Side-chain swaps in a nanobody directed at a SpoIIAA-like protein

The target is a SpoIIAA-like protein from Flavobacteriaceae: MKSTPLATLDIDFATVKIYEHYVISQIKEGIVFEKKHLAKFHEIFETYYTGKPFVSIADRKNDYTIKPNMYMEQKFPSLVGIGVICYSEASYNISLFEQKFFKGNFSAFYSLKECISWAESIITKDNSKQ

The starting nanobody, numbered sequentially rather than by an antibody scheme, is: QWQLVESGGGLVQAGGSLRLSCTASGFTDPIYLMGWYRQTAGNEREWVAFISDEDLTVYADSVKGRFTISRDNAKNTVYLQMNSLKPEDTAVYYCATFITDRRITQSWGQGTPVTVSS

A model of the two together, with the target as the first chain:
């Protein structure tokens, strides 16, 4: 069994699993991601990651829409990267477009294992800046 | 049922310009992204430029400053203005669309060849 999340949250538009240095979110099918959803994620980040560098991982098992202005508005201080887990070539290609709008580490993967490894490397690199 | 029709390709000397267009018809869902890929012989397709339904644009580094993408939502048409063309821009250019309302679906056109002579 891999690591156990510190908390699992089932909210109206997503399931969120909290780990020490990364959070995995799975947004529900058909959601159009808007400012209200980002605000809810920021509340969760404030609860678990204030002052603590972390990576947000989007597990895109379900189809949903997120427009680039959401990444341009992402300004949470301890968020050091966004990882995306894709289940199709189309989803991966959209992630390359989205990458251009996030100021920071943004990367897409076809597997959870690769995404977590990348997230851990980002956290290690961020800690060495201290 | 849906259709993507590219046009505007051709033969041009280095330093010249071409304007590609692609018209989408038969799509029942809103088109989130429209854009262009290109493929040279023996290589995988590479993305060139994308434009969103809100006119946000991204360009591959190799074409920044030389290519301009634009979109006419009333006509469901995307354009690629290619200036200062180089021999390395020689490729078949493919239009692509992405639908994200309920499912991420990528659709491809037939392609339009561009040849840039030195």
């Amino acid at each position: 069994m891999k690591s156990t999340p510190l908390a699992t949250l089932d909210i109206d538009f997503a399931t969120v699993k909290i780990y020490e240095h990364y959070v995995i979110s799975q947004i529900k099918e058909g959601i159009v991601f808007e400012k209200k959803h980002l605000a809810k994620f920021h509340e969760i980040f404030e609860t678990y990651y204030t002052g603590k560098p972390f990576v947000s991982i989007a597990d895109r098992k379900n189809d949903y829409t997120i427009k680039p202005n959401m990444y341009m508005e992402q300004k949470f201080p301890s968020l050091v990267g966004i990882g995306v887990i894709c289940y199709s070539e189309a989803s991966y290609n959209i992630s390359l477009f989205e990458q251009k709008f996030f100021k920071g580490n943004f990367s897409a993967f076809y597997s959870l294992k690769e995404c977590i490894s990348w997230a851990e490397s980002i956290i290690t690199k961020d800690n060495s800046k201290q | 049922q849906w259709q993507l029709v590219e046009s505007g390709g051709g033969l041009v000397q280095a330093g010249g310009s071409l304007r590609l267009s692609c018209t989408a018809s038969g799509f029942t869902d809103p088109i989130y992204l429209m854009g262009w890929y290109r493929q040279t012989a023996g290589n995988e397709r590479e993305w060139v430029a994308f434009i969103s339904d809100e006119d946000l644009t991204v360009y591959a580094d190799s074409v920044k400053g030389r290519f301009t993408i634009s979109r006419d939502n009333a006509k469901n048409t995307v354009y690629l203005q290619m200036n200062s063309l180089k021999p390395e821009d020689t490729a078949v250019y493919y239009c692509a669309t992405f639908i994200t309302d309920r499912r991420i679906t990528q659709s491809w056109g037939q392609g339009t060849p561009v040849t840039v002579s030195s």

None of these binders has been made or assayed, and all structures and binding effects are computed predictions.

1. The first variant carries S52R/D53R/I104L. In the binder's CDR2, S52 grazes target F97 and D53 forms a salt bridge with target K67, while I104 in CDR3 contacts target D63, A90 and I94. With these swaps installed, the nanobody is predicted to prove a far inferior binder. No reliable complex emerges, possibly because two new arginines bring positive charge near K67.

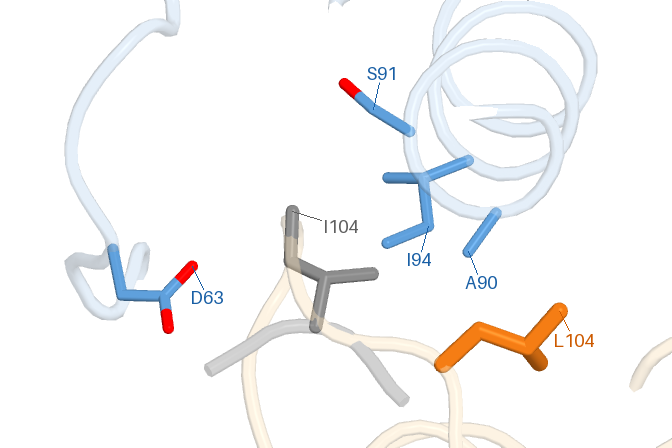
I104L is shown with target D63, A90 and I94, the old side chain in gray, the new in orange and the target residues in blue. Each close-up shows one of several predicted models, with close polar atoms joined by dashes; the text counts only contacts that most of the models share.

2. D53S/E54Y/F98K replaces both CDR2 acids that pair with target K67, along with the CDR3 ring resting on target A90, N93 and I94. On the modelling, this variant may well bind far less avidly than the start. It cannot be placed with confidence; lost salt bridges and a charge in a largely nonpolar site are both plausible causes.

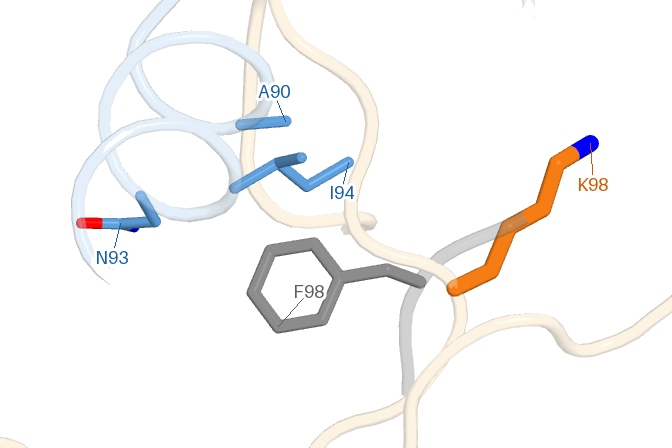
F98K is laid onto the earlier design's pose beside target A90, N93 and I94.

3. F50L/S52V/V58L alters three CDR2 residues that meet target F97, with V58 also reaching target K100 and F101. The binder is expected to bind much less tightly. Its position on the target is uncertain, which suggests that hydrophobicity alone is insufficient here and shape also matters.

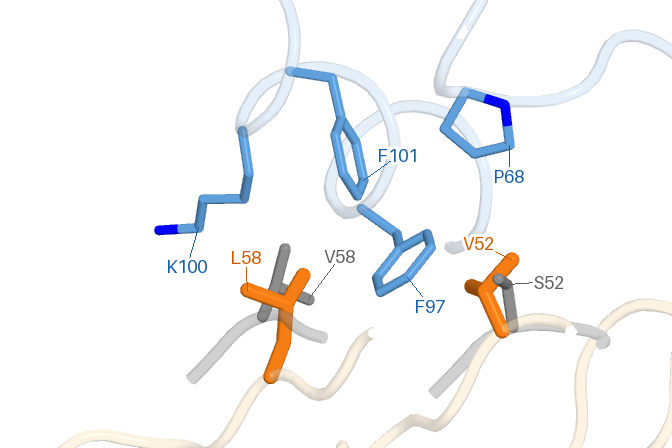
V58L and S52V appear with target P68, F97, K100 and F101.

4. S52I/E54F/T100Y enlarges residues that respectively brush target F97, pair with target K67 and make a backbone hydrogen bond from CDR3 to target T65. So altered, the nanobody is predicted to prove a much poorer binder. No dependable arrangement is found, perhaps owing to crowding or the missing acid.

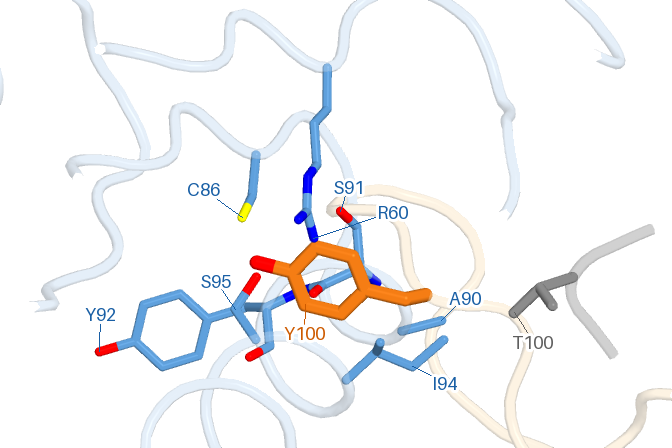
T100Y is overlaid on the earlier design's pose near target R60, S91 and I94.

5. L33Y/F50Y changes a CDR1 and a CDR2 residue that both lie against target F97. The prediction is that this variant may well bind far less avidly, leaving the start as the incumbent. No trustworthy pose results, and a likely explanation is that extra bulk and hydroxyl groups fit poorly around the target's ring.

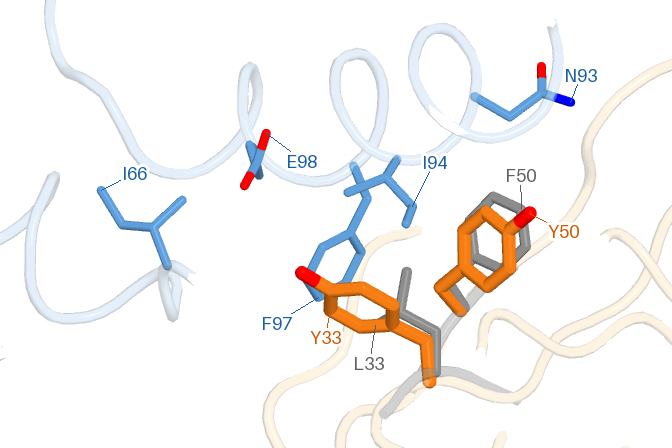
L33Y and F50Y are laid onto the earlier design's pose among target I66, I94, F97 and E98.

6. V58A trims the CDR2 valine that touches target F97, K100 and F101. With this swap, the binder is expected to bind more tightly, and it becomes the incumbent. A58 retains all three partners, so the smaller side chain probably lets this target helix settle more comfortably against the binder.

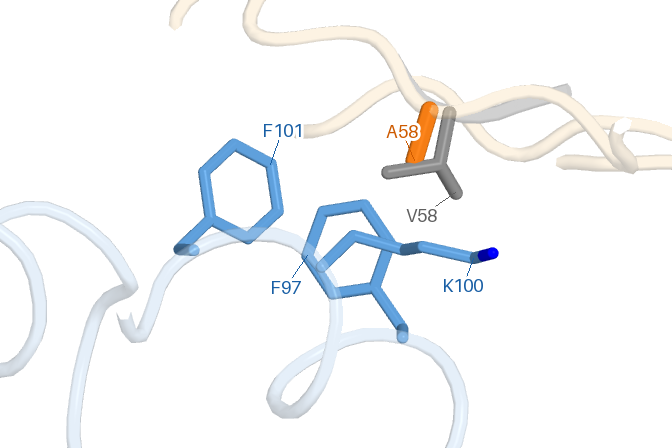
V58A is shown against target F97, K100 and F101.

7. L33F/R102E replaces the CDR1 leucine on target F97 and a CDR3 arginine that only skims target E29 and D63. With the pair installed, the nanobody is predicted to prove far inferior to the incumbent. Its binding mode is unresolved. The ring may crowd F97, or the glutamate may repel the two target acids.

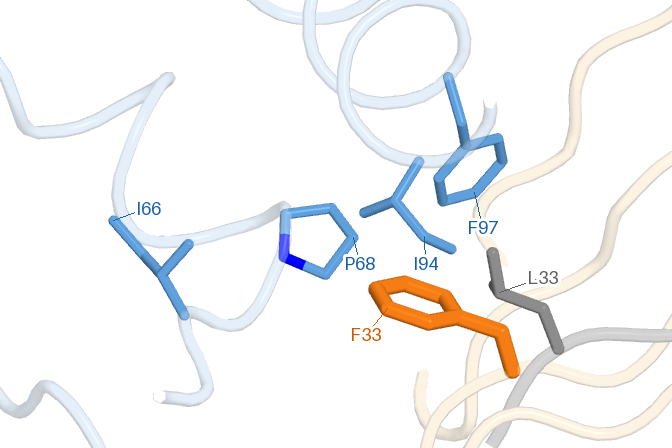
L33F appears with target I66, P68, I94 and F97.

8. In L56N/T57I/D101G, the outgoing CDR2 leucine rests on target P68 and F101, the threonine grazes F101, and the CDR3 aspartate has no steady partner. By computation, the variant may well bind more avidly, and all three swaps are carried forward. N56 and I57 keep the same partners, G101 makes no lasting contact, and binder T100 loses its bond to target T65. These contacts do not explain the gain.

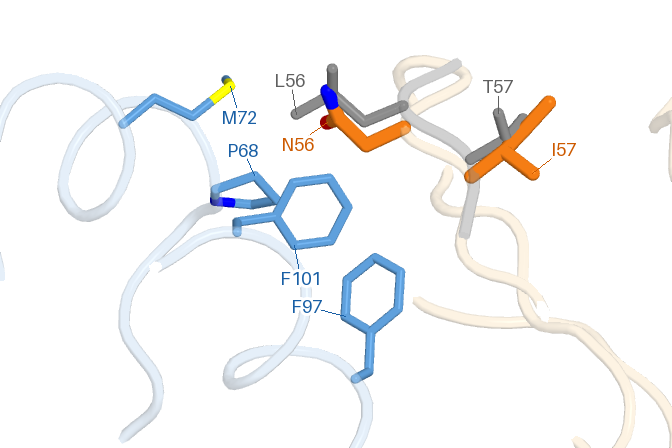
L56N and T57I are shown near target P68, M72, F97 and F101.

9. L33F/R103Y changes the leucine now touching target I94 and F97, and a CDR3 arginine in faint contact with target D63. The binder is expected to bind much less tightly, and no credible complex is obtained. Every variant with an aromatic residue at binder position 33 has fared this way, suggesting limited room, although none isolates that swap.

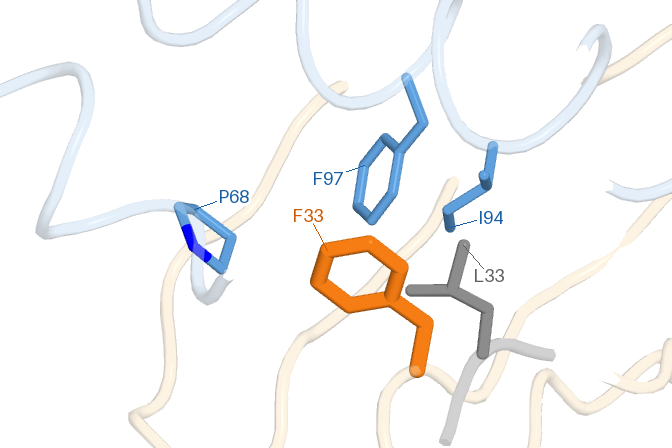
L33F is drawn beside target P68, I94 and F97.

10. I57T/R103N restores the CDR2 threonine and shortens the CDR3 arginine; the outgoing residues merely brush target F101 and D63, respectively. With both installed, the nanobody is predicted to prove a superior binder and becomes the incumbent. T57 remains marginal, but N103 bonds through its backbone to target D63 and Y64, adds a side-chain hydrogen bond to the Y64 backbone, and nestles against Y64 and I94. Binder Y32 also gains contact with target P68. The network around the short amide is the likelier cause, though the swaps are not separated.

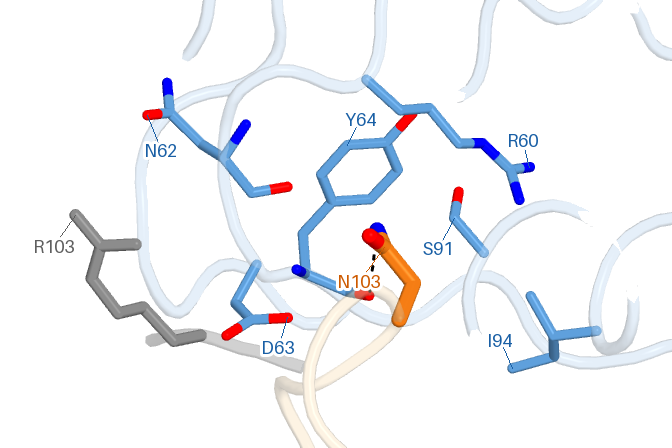
R103N is shown with target D63, Y64 and I94, the old binder laid onto the new pose.

11. N56L/G101F replaces the asparagine on target P68 and F101 and the glycine, whose backbone now bonds to target Y64 and T65. As modelled, the variant may well bind far less avidly. L56 keeps both partners, but F101 in the binder trades those bonds for contact with target V32, and binder Y32 loses its bond to target I66. A large side chain may disturb the pairing of CDR3 with this target loop.

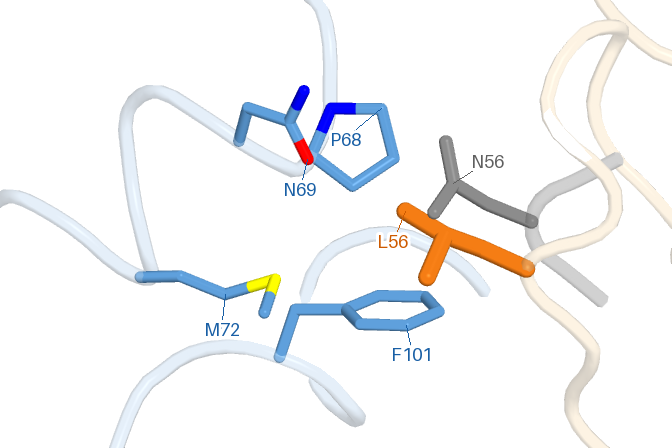
N56L appears with target P68, N69, M72 and F101.

12. S52A/G101L changes the serine at the edge of target F97 and the same backbone-bonded glycine. The binder is expected to bind much less tightly. A52 still grazes F97, whereas L101 touches target I94 and forfeits the bonds to Y64 and T65. Framework residues Y37 and W47 also lose contacts with the target helix. The shared loss of backbone bonds in this and the preceding variant points toward a preference for glycine.

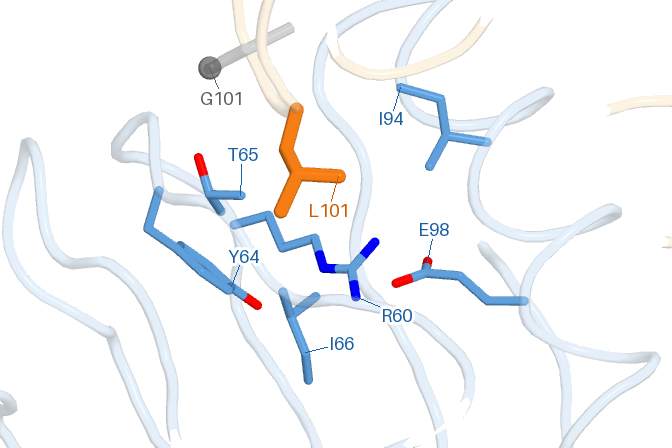
G101L is shown among target Y64, T65 and I94, the old binder laid onto the new pose.

13. N56A/N103R/Q106M alters the contact with target P68 and F101, the network at target D63 and Y64, and a CDR3 glutamine lying on target A90. With these installed, the nanobody is predicted to prove a far inferior binder. A56 loses P68, M106 adds target N93, and R103 forms salt bridges with target E29 and D63. The new charge pairs apparently fail to make up for the lost hydrogen bonds and packing.

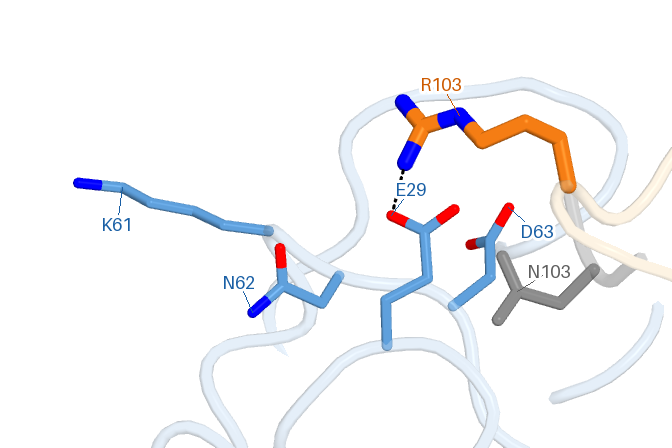
N103R is drawn with target E29, K61, N62 and D63, the old binder laid onto the new pose.

14. D53E/N56L/Q106Y replaces the aspartate paired with target K67, the asparagine on target P68 and F101, and the glutamine on target A90. The modelling indicates that this variant may well bind far less avidly. L56 additionally reaches target N69 and M72, and Y106 stays on A90, but E53 has no stable partner. The salt bridge may depend on side-chain length as well as charge, though the other swaps could share the blame.

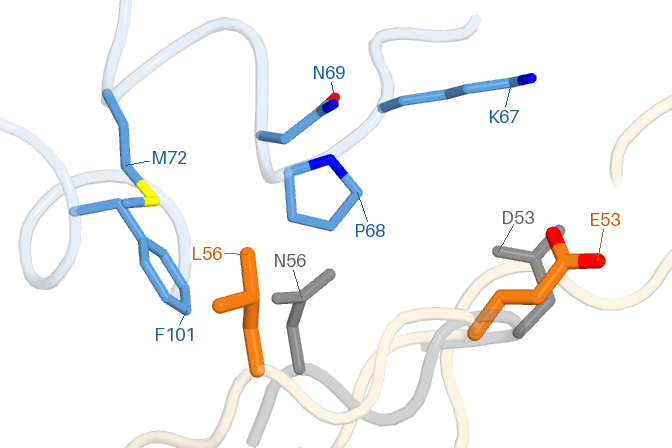
N56L and D53E appear with target K67, P68, N69, M72 and F101.

15. N56D/N103R puts charges in place of the asparagine touching target P68 and F101 and the one bonded to target D63 and Y64. The binder is expected to bind less tightly. D56 retains its neighbours, while R103 only skims D63, so loss of the N103 network is again a plausible cause.

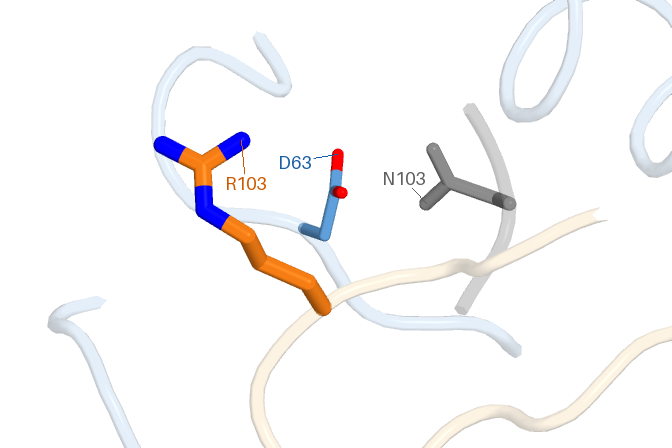
N103R is shown beside target D63, the old binder laid onto the new pose.

16. F98W enlarges the CDR3 ring seated on target A90 and I94. With it installed, the nanobody is predicted to prove an inferior binder. W98 hydrogen-bonds to the A90 backbone and touches target N93 and I94, but binder Y32 loses target I66 and P68, and binder W47 loses target F97. The larger ring seems to gain locally while unsettling contacts elsewhere.

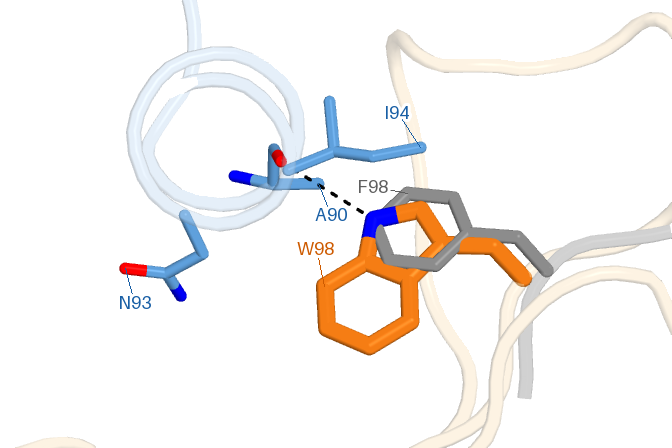
F98W is drawn with target A90, N93 and I94.

The best design overall is variant 10, which differs from the start by L56N/V58A/D101G/R103N and is predicted to bind far better, with a confidently modelled interface: QWQLVESGGGLVQAGGSLRLSCTASGFTDPIYLMGWYRQTAGNEREWVAFISDEDNTAYADSVKGRFTISRDNAKNTVYLQMNSLKPEDTAVYYCATFITGRNITQSWGQGTPVTVSS

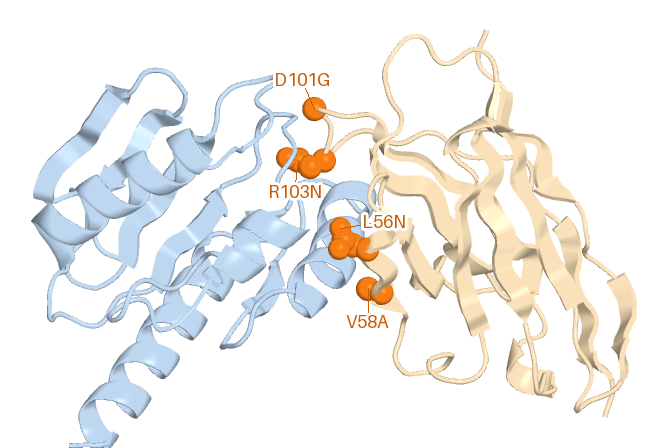
The whole final complex is shown with the target in pale blue, the binder in pale orange and the side chains that differ from the start as orange spheres.

The predictions favor a binder that covers the target helix from A90 to F101 with closely fitting, mostly nonpolar side chains: L33, Y37, W47, F50, A58 and F98. Size matters, since single swaps favor alanine over valine at position 58 and phenylalanine over tryptophan at 98. Along the target loop from D63 to I66, they favor hydrogen bonds, largely involving backbone atoms, from binder Y32 and CDR3 residues 101 to 105. Glycine at 101 and asparagine at 103 suit this pairing, and asparagine at 56 suits the site by target P68, though this evidence comes from combined swaps.

In the favored model, binder D53, D61 and R102 supply opposite charges to target K67, K100 and D63, respectively. The predictions disfavor variants that replace D53 or R102, put an aromatic ring at binder position 33, add bulk at 101 or return arginine to 103. Extra contacts appear to be worth little when they displace the hydrogen bonds along the target loop.